# A nanobody against an Arenibacter acyl carrier protein

The target was acyl carrier protein from Arenibacter: MKESIIQFIKSEISNKKLEDINGDEMLFDSGIIDSLGIMRLIAFIENESQEKIPYQDLTVENFSTVNRIVAYLSHKS

The starting nanobody, numbered sequentially rather than by an antibody scheme, was: QVQLVESGGGLVQAGGSLRLSCAASGFTISNSYLAWYRQAPGKEREWVAAIIVIRDDTKYADSVKGRFTISRDNAKNTVYLQMNSLKPEDTAVYYCYVLGNGFYWGQGTQVTVSA

Every complex described here was a model, and every binding outcome a prediction rather than a measurement.

## CDR3 and its neighbours in CDR1 and CDR2

The first mutant carried Asn101His in the binder's CDR3 and gave a predicted loss against the starting design, which remained the current lead. Asn101 had only grazed target Phe28 and Ser35, yet with histidine the binder could not be placed reliably. Such faint contacts did not explain the loss.

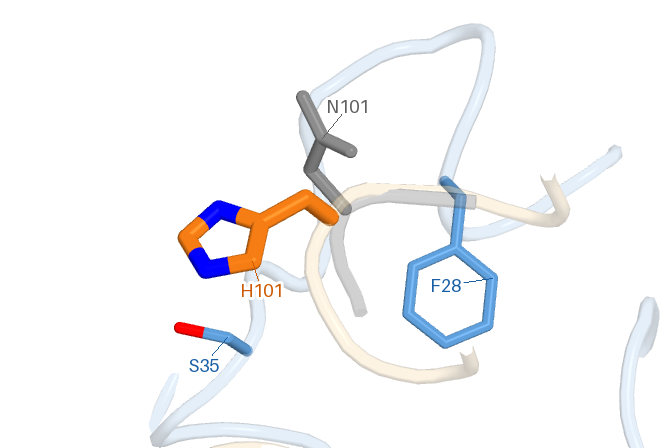
Asn101His beside target Phe28 and Ser35, with the old side chain in gray, the new one in orange and target residues in blue. Dashes in these pictures mark polar contacts in a single prediction; the text counts only contacts that most of the models share.

Ala50Phe in CDR2, combined with Leu99Phe in CDR3, was computed to be strongly unfavorable. Binder Ala50 had rested against target Tyr55, and Leu99 against the hydrophobic group formed by target Phe28, Ile38 and Met39. No dependable complex emerged for the mutant. Both substitutions added bulk where the surfaces already met, so crowding was plausible, although neither could be blamed alone.

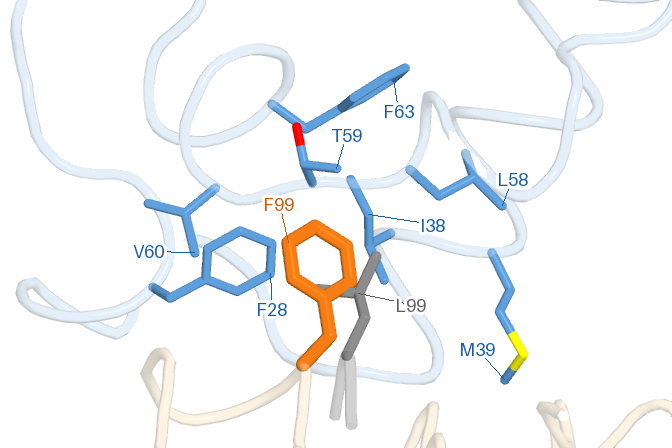
Leu99Phe among target Phe28, Ile38, Met39, Leu58, Thr59, Val60 and Phe63.

With Tyr33Asp in CDR1 and Phe103Ile in CDR3, the modelled interface deteriorated. Binder Tyr33 had lain against target Tyr55 and Leu58 and hydrogen-bonded to the backbone of the former, while Phe103 had covered target Phe28, Thr59, Val60, Phe63 and Ser64. The mutant's orientation was uncertain. A charge beside nonpolar groups, the loss of a broad ring, or both could have been responsible.

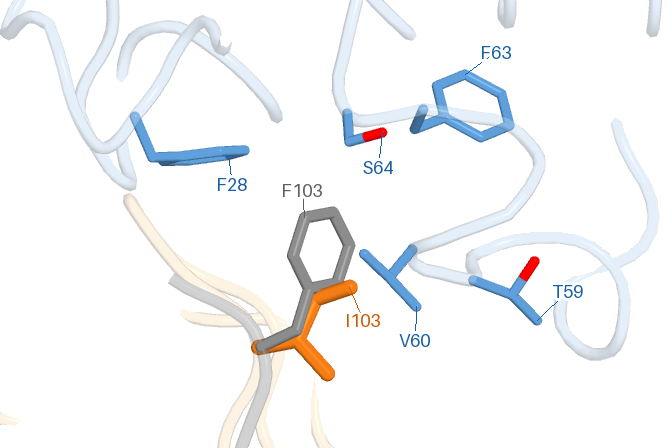
Phe103Ile, laid onto the earlier design's pose, with target Phe28, Thr59, Val60, Phe63 and Ser64.

## Around target Tyr55 and Leu58

Lys59Leu, in CDR2, brought a predicted loss. The lysine had packed against target Tyr55, and the leucine mutant had no well-defined position on the target. Lysine can lay its methylene chain along an aromatic ring while keeping its charge in water, an arrangement that a shorter, branched side chain may have failed to reproduce.

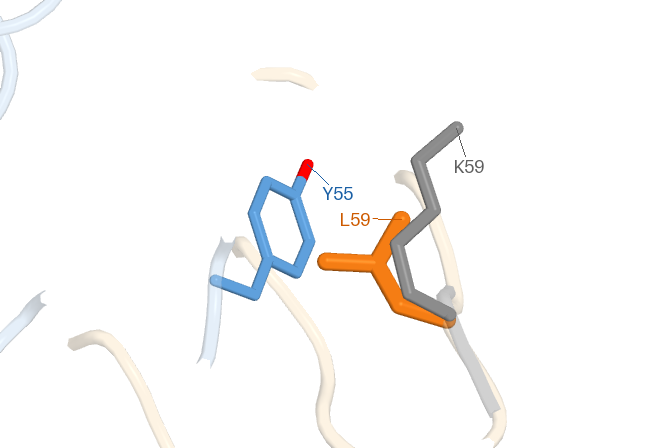
Lys59Leu, superimposed on the earlier design's pose, next to target Tyr55.

The modelled interface deteriorated sharply with Asp57Met, also in CDR2. Binder Asp57 had both touched target Tyr55 and formed a hydrogen bond with it. Methionine is a much poorer hydrogen-bond acceptor than aspartate, which suggested that the polar interaction mattered, though the mutant complex was too uncertain to show what replaced it.

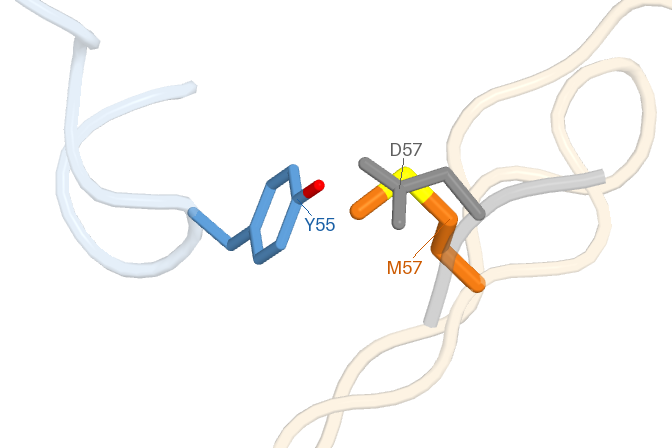
Asp57Met beside target Tyr55.

Pairing Ile52His in CDR2 with Asn101Tyr in CDR3 produced a large predicted loss. Binder Ile52 had offered a nonpolar surface to target Tyr55, whereas Asn101 had been at the fringe of target Phe28 and Ser35. The mutant found no convincing binding mode, and the effect of a more polar residue at 52 could not be separated from that of a bulkier one at 101.

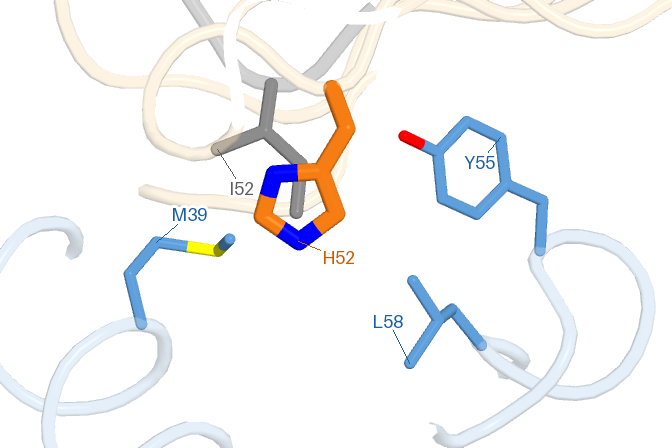
Ile52His with target Met39, Tyr55 and Leu58.

Tyr97Ile, in CDR3, was computed to be highly unfavorable. The tyrosine had hydrogen-bonded to the backbone of target Leu58, in a loop, and without it the binder's placement became doubtful. Isoleucine has neither the reach nor the hydroxyl of tyrosine, so the substitution probably removed an anchor. The starting design was still the current lead.

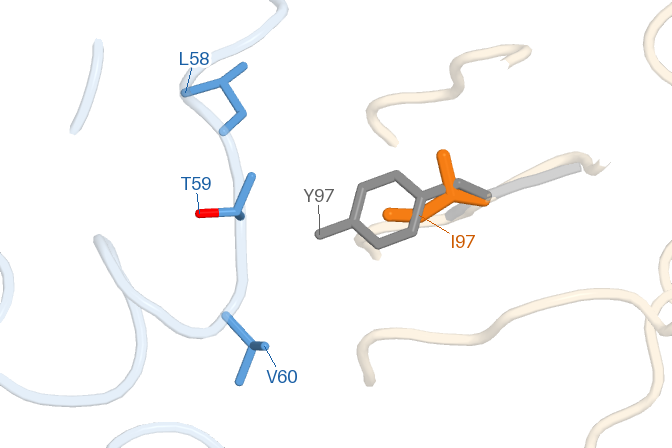
Tyr97Ile, overlaid on the earlier design's pose, near target Leu58, Thr59 and Val60.

## The CDR1 and CDR2 surface

Thr58Ser, in the binder's CDR2, gave a predicted gain, and this mutant became the current lead. Neither threonine nor serine kept up any contact with the target, so the contacts offered no explanation. Removing a methyl group between binder Asp57 and Lys59 might have altered how those neighbours were presented, but that was conjecture.

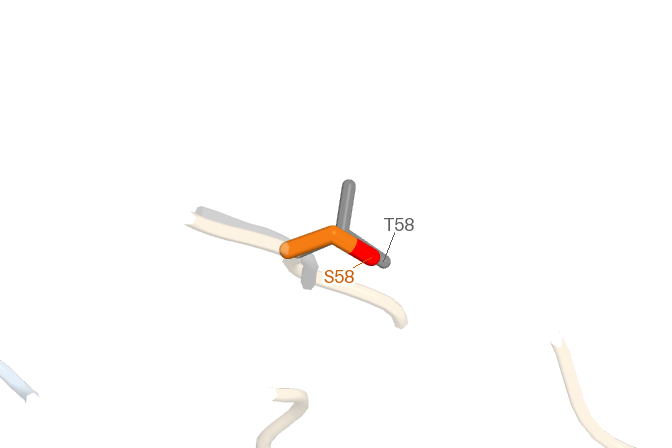
Thr58Ser in the binder, with no target residue close enough to be drawn.

On the Ser58 background, Ala50Ile in CDR2 caused a large predicted loss. The alanine's methyl group had met target Tyr55, and the isoleucine mutant could not be positioned with confidence. This agreed with the earlier mutant containing Ala50Phe and suggested that there was little room beside the target's ring, even for a hydrophobic side chain.

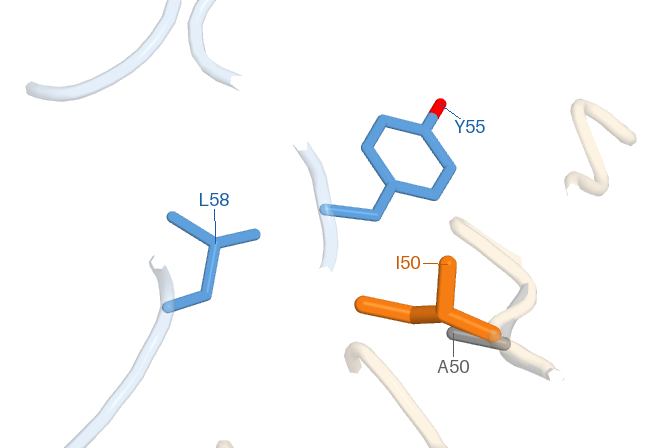
Ala50Ile, laid onto the earlier design's pose, with target Tyr55 and Leu58.

Ser32His, in CDR1, made the modelled interface deteriorate severely. Binder Ser32 had made only glancing contact with target Ser35 and Met39, and the mutant yielded no trustworthy structure of the complex. The old contacts did not account for so large an effect, although an imidazole ring may have been too big for the site or changed the loop's shape.

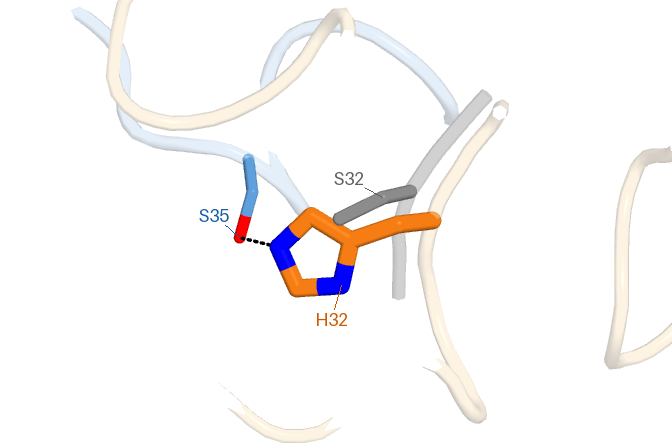
Ser32His near target Ser35.

Ile52Met, in CDR2, was computed to be favorable and joined Ser58 in the current lead. Isoleucine had packed only against target Tyr55; methionine kept that contact and also reached target Met39. Its longer, unbranched chain apparently bridged the two helical residues while preserving the nonpolar character that the earlier histidine had lacked.

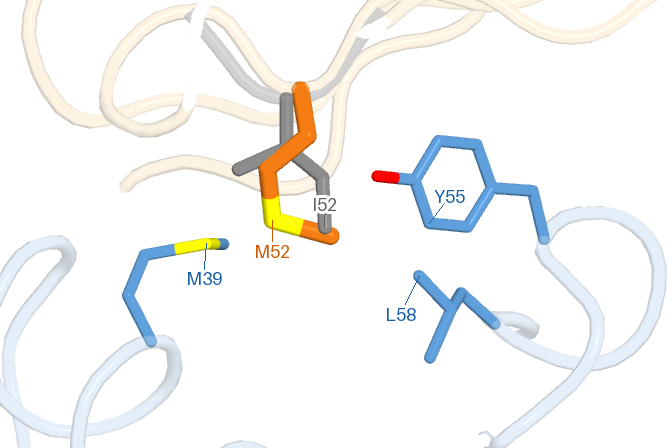
Ile52Met with target Met39, Tyr55 and Leu58.

A mutant combining Ala50Ile in CDR2 with Asn101Lys in CDR3 showed a large predicted loss. In the current lead, Ala50 had adjoined target Tyr55 and Asn101 had brushed target Phe28 and Ser35; the mutant's arrangement was unresolved. Because Ala50Ile alone had already been very unfavorable, it could have sufficed here, and little could be concluded about the lysine.

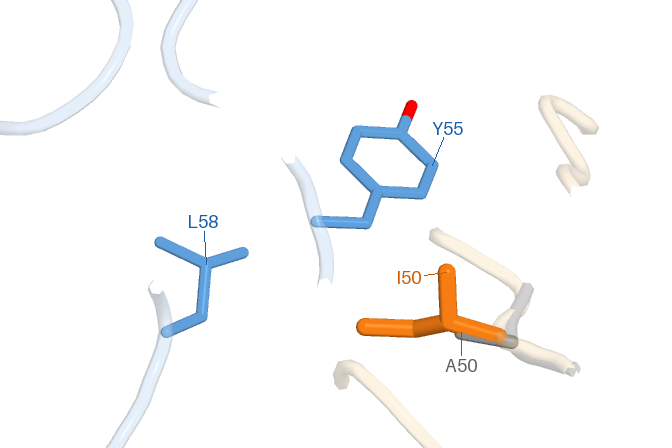
Ala50Ile from the double mutant, superimposed on the earlier design's pose, beside target Tyr55 and Leu58.

## The loops facing target Ser35, Phe28 and Leu58

Tyr33Leu in CDR1 and Asn101Pro in CDR3 together gave a large predicted gain, and both were carried into the current lead. Binder Leu33 kept the packing against target Tyr55 and Leu58 but gave up the tyrosine's hydrogen bond to the target backbone. Pro101, like the asparagine before it, only skimmed target Phe28 and Ser35.

Other contacts shifted as well. Binder Gly100 acquired a backbone-to-backbone hydrogen bond with target Ser35, binder Leu99 exchanged target Met39 for Leu58, and the binder's framework residue Trp47 lost contact with target Tyr55. Proline restricts the backbone and may have held CDR3 in a shape suited to the new bond, but this mutant could not divide the credit between its two substitutions.

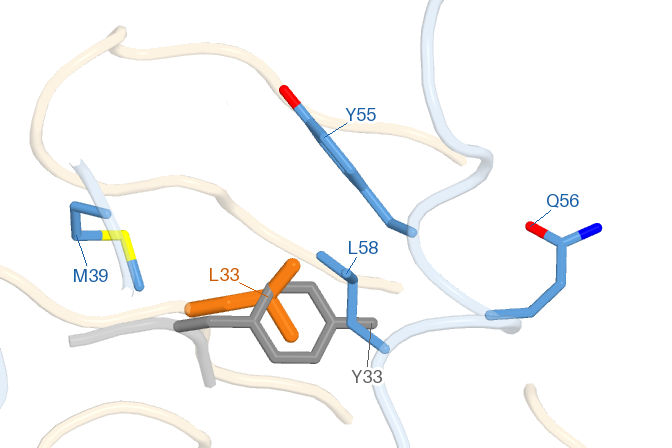
Tyr33Leu among target Met39, Tyr55, Gln56 and Leu58.

The CDR3 substitution Gly100Ile was computed to be strongly unfavorable. Glycine had used its backbone to hydrogen-bond with target Ser35, and with isoleucine no reliable binding geometry remained. Glycine permits close approach and unusual backbone angles, and a β-branched side chain probably interfered with one or both.

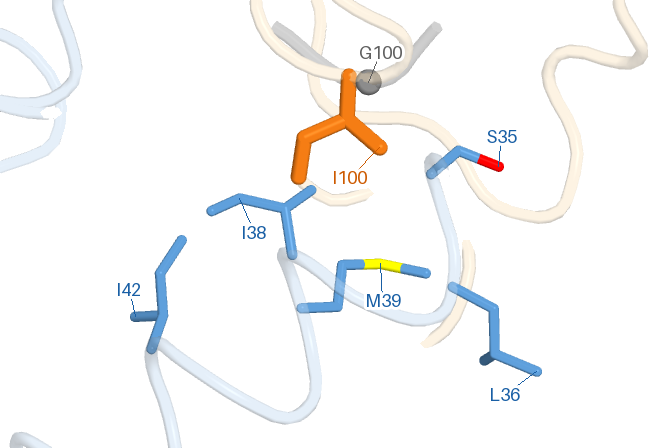
Gly100Ile with target Ser35, Leu36, Ile38, Met39 and Ile42.

Pro101Ser, one residue further along, led to a predicted loss. Serine touched target Phe28 and Ser35 as lightly as proline had, but binder Gly100 lost its backbone-to-backbone bond with target Ser35, and Leu99 returned from target Leu58 to Met39. These reversals occurred with Leu33 still present, supporting the inference that proline helped by shaping the loop rather than through its own contacts.

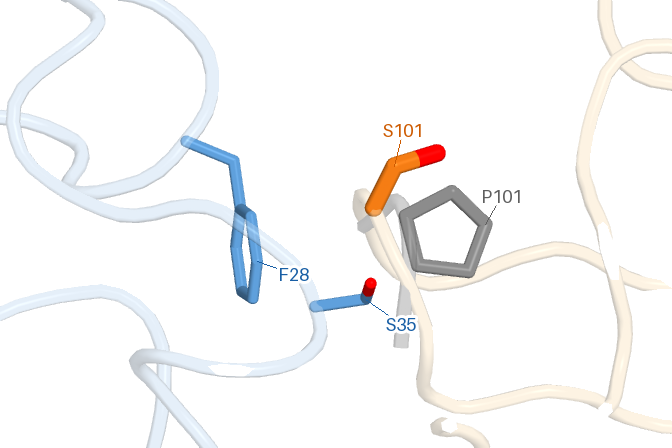
Pro101Ser beside target Phe28 and Ser35.

With Phe103Pro in CDR3, the modelled interface deteriorated greatly. The phenyl ring had spanned target Phe28, Thr59, Val60, Phe63 and Ser64, and the mutant settled into no credible orientation. Proline was unlikely to cover that patch and may also have distorted the backbone. Together with the earlier mutant containing Phe103Ile, this pointed to a preference for a broad aromatic side chain.

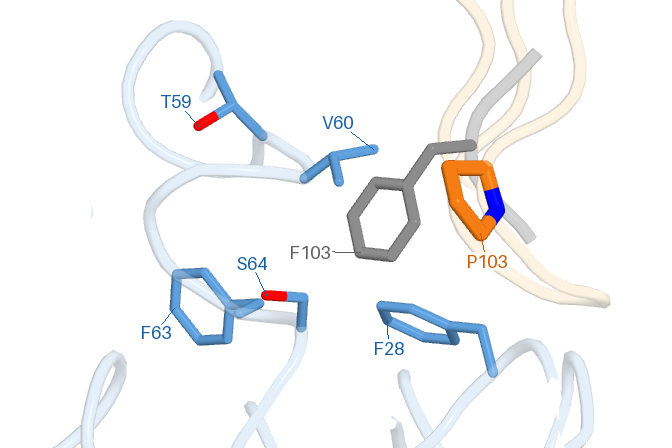
Phe103Pro with target Phe28, Thr59, Val60, Phe63 and Ser64.

## The charged patch at target Glu46 and Lys52

Arg55Glu, in the binder's CDR2, was computed to be unfavorable and was not kept. The arginine had formed a salt bridge with target Glu46, despite lying near the like charge of target Lys52. Glutamate made no lasting contact with the target, and binder Asn31 also lost its packing against target Leu36. Pairing with the target's carboxylate apparently mattered more than avoiding its lysine.

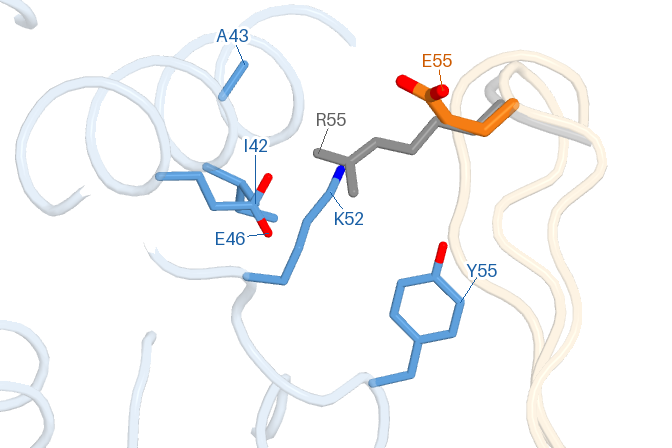
Binder Arg55Glu with target Ile42, Ala43, Glu46, Lys52 and Tyr55.

## The interface as a whole

The best design carried Tyr33Leu, Ile52Met, Thr58Ser and Asn101Pro, and showed a large predicted gain over the start, with a confidently modelled interface.

Its sequence was: QVQLVESGGGLVQAGGSLRLSCAASGFTISNSLLAWYRQAPGKEREWVAAIMVIRDDSKYADSVKGRFTISRDNAKNTVYLQMNSLKPEDTAVYYCYVLGPGFYWGQGTQVTVSA

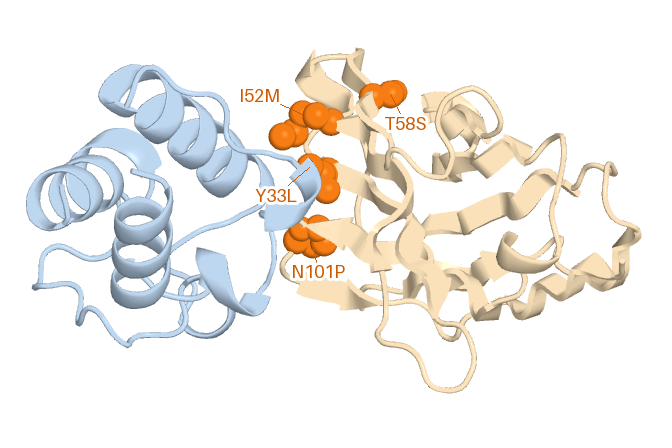
The whole final complex, with the target in pale blue, the binder in pale orange and the side chains that differ from the start as orange spheres.

The predictions favored a binder that surrounded target Tyr55 with complementary side chains: a small alanine at 50, a flexible nonpolar methionine at 52, a hydrogen-bonding aspartate at 57 and a long lysine at 59. Leucine at 33 fitted this group, though its contribution was never isolated. Binder Trp47 met target Gln56, Asn31 met target Ser35 and Leu36, and arginine at 55 answered target Glu46. Serine was preferred to threonine at binder position 58, without an evident contact to explain it.

In CDR3, the models favored Tyr97 for its bond to the backbone of target Leu58, Leu99 and aromatic Phe103 for the hydrophobic surface around target Phe28, and Gly100 followed by Pro101 for backbone pairing with target Ser35. They argued against extra bulk at binder positions 32, 50 and 100, removal of the polar groups at 57, 59 and 97, loss of the ring at 103, and a negative charge at 55.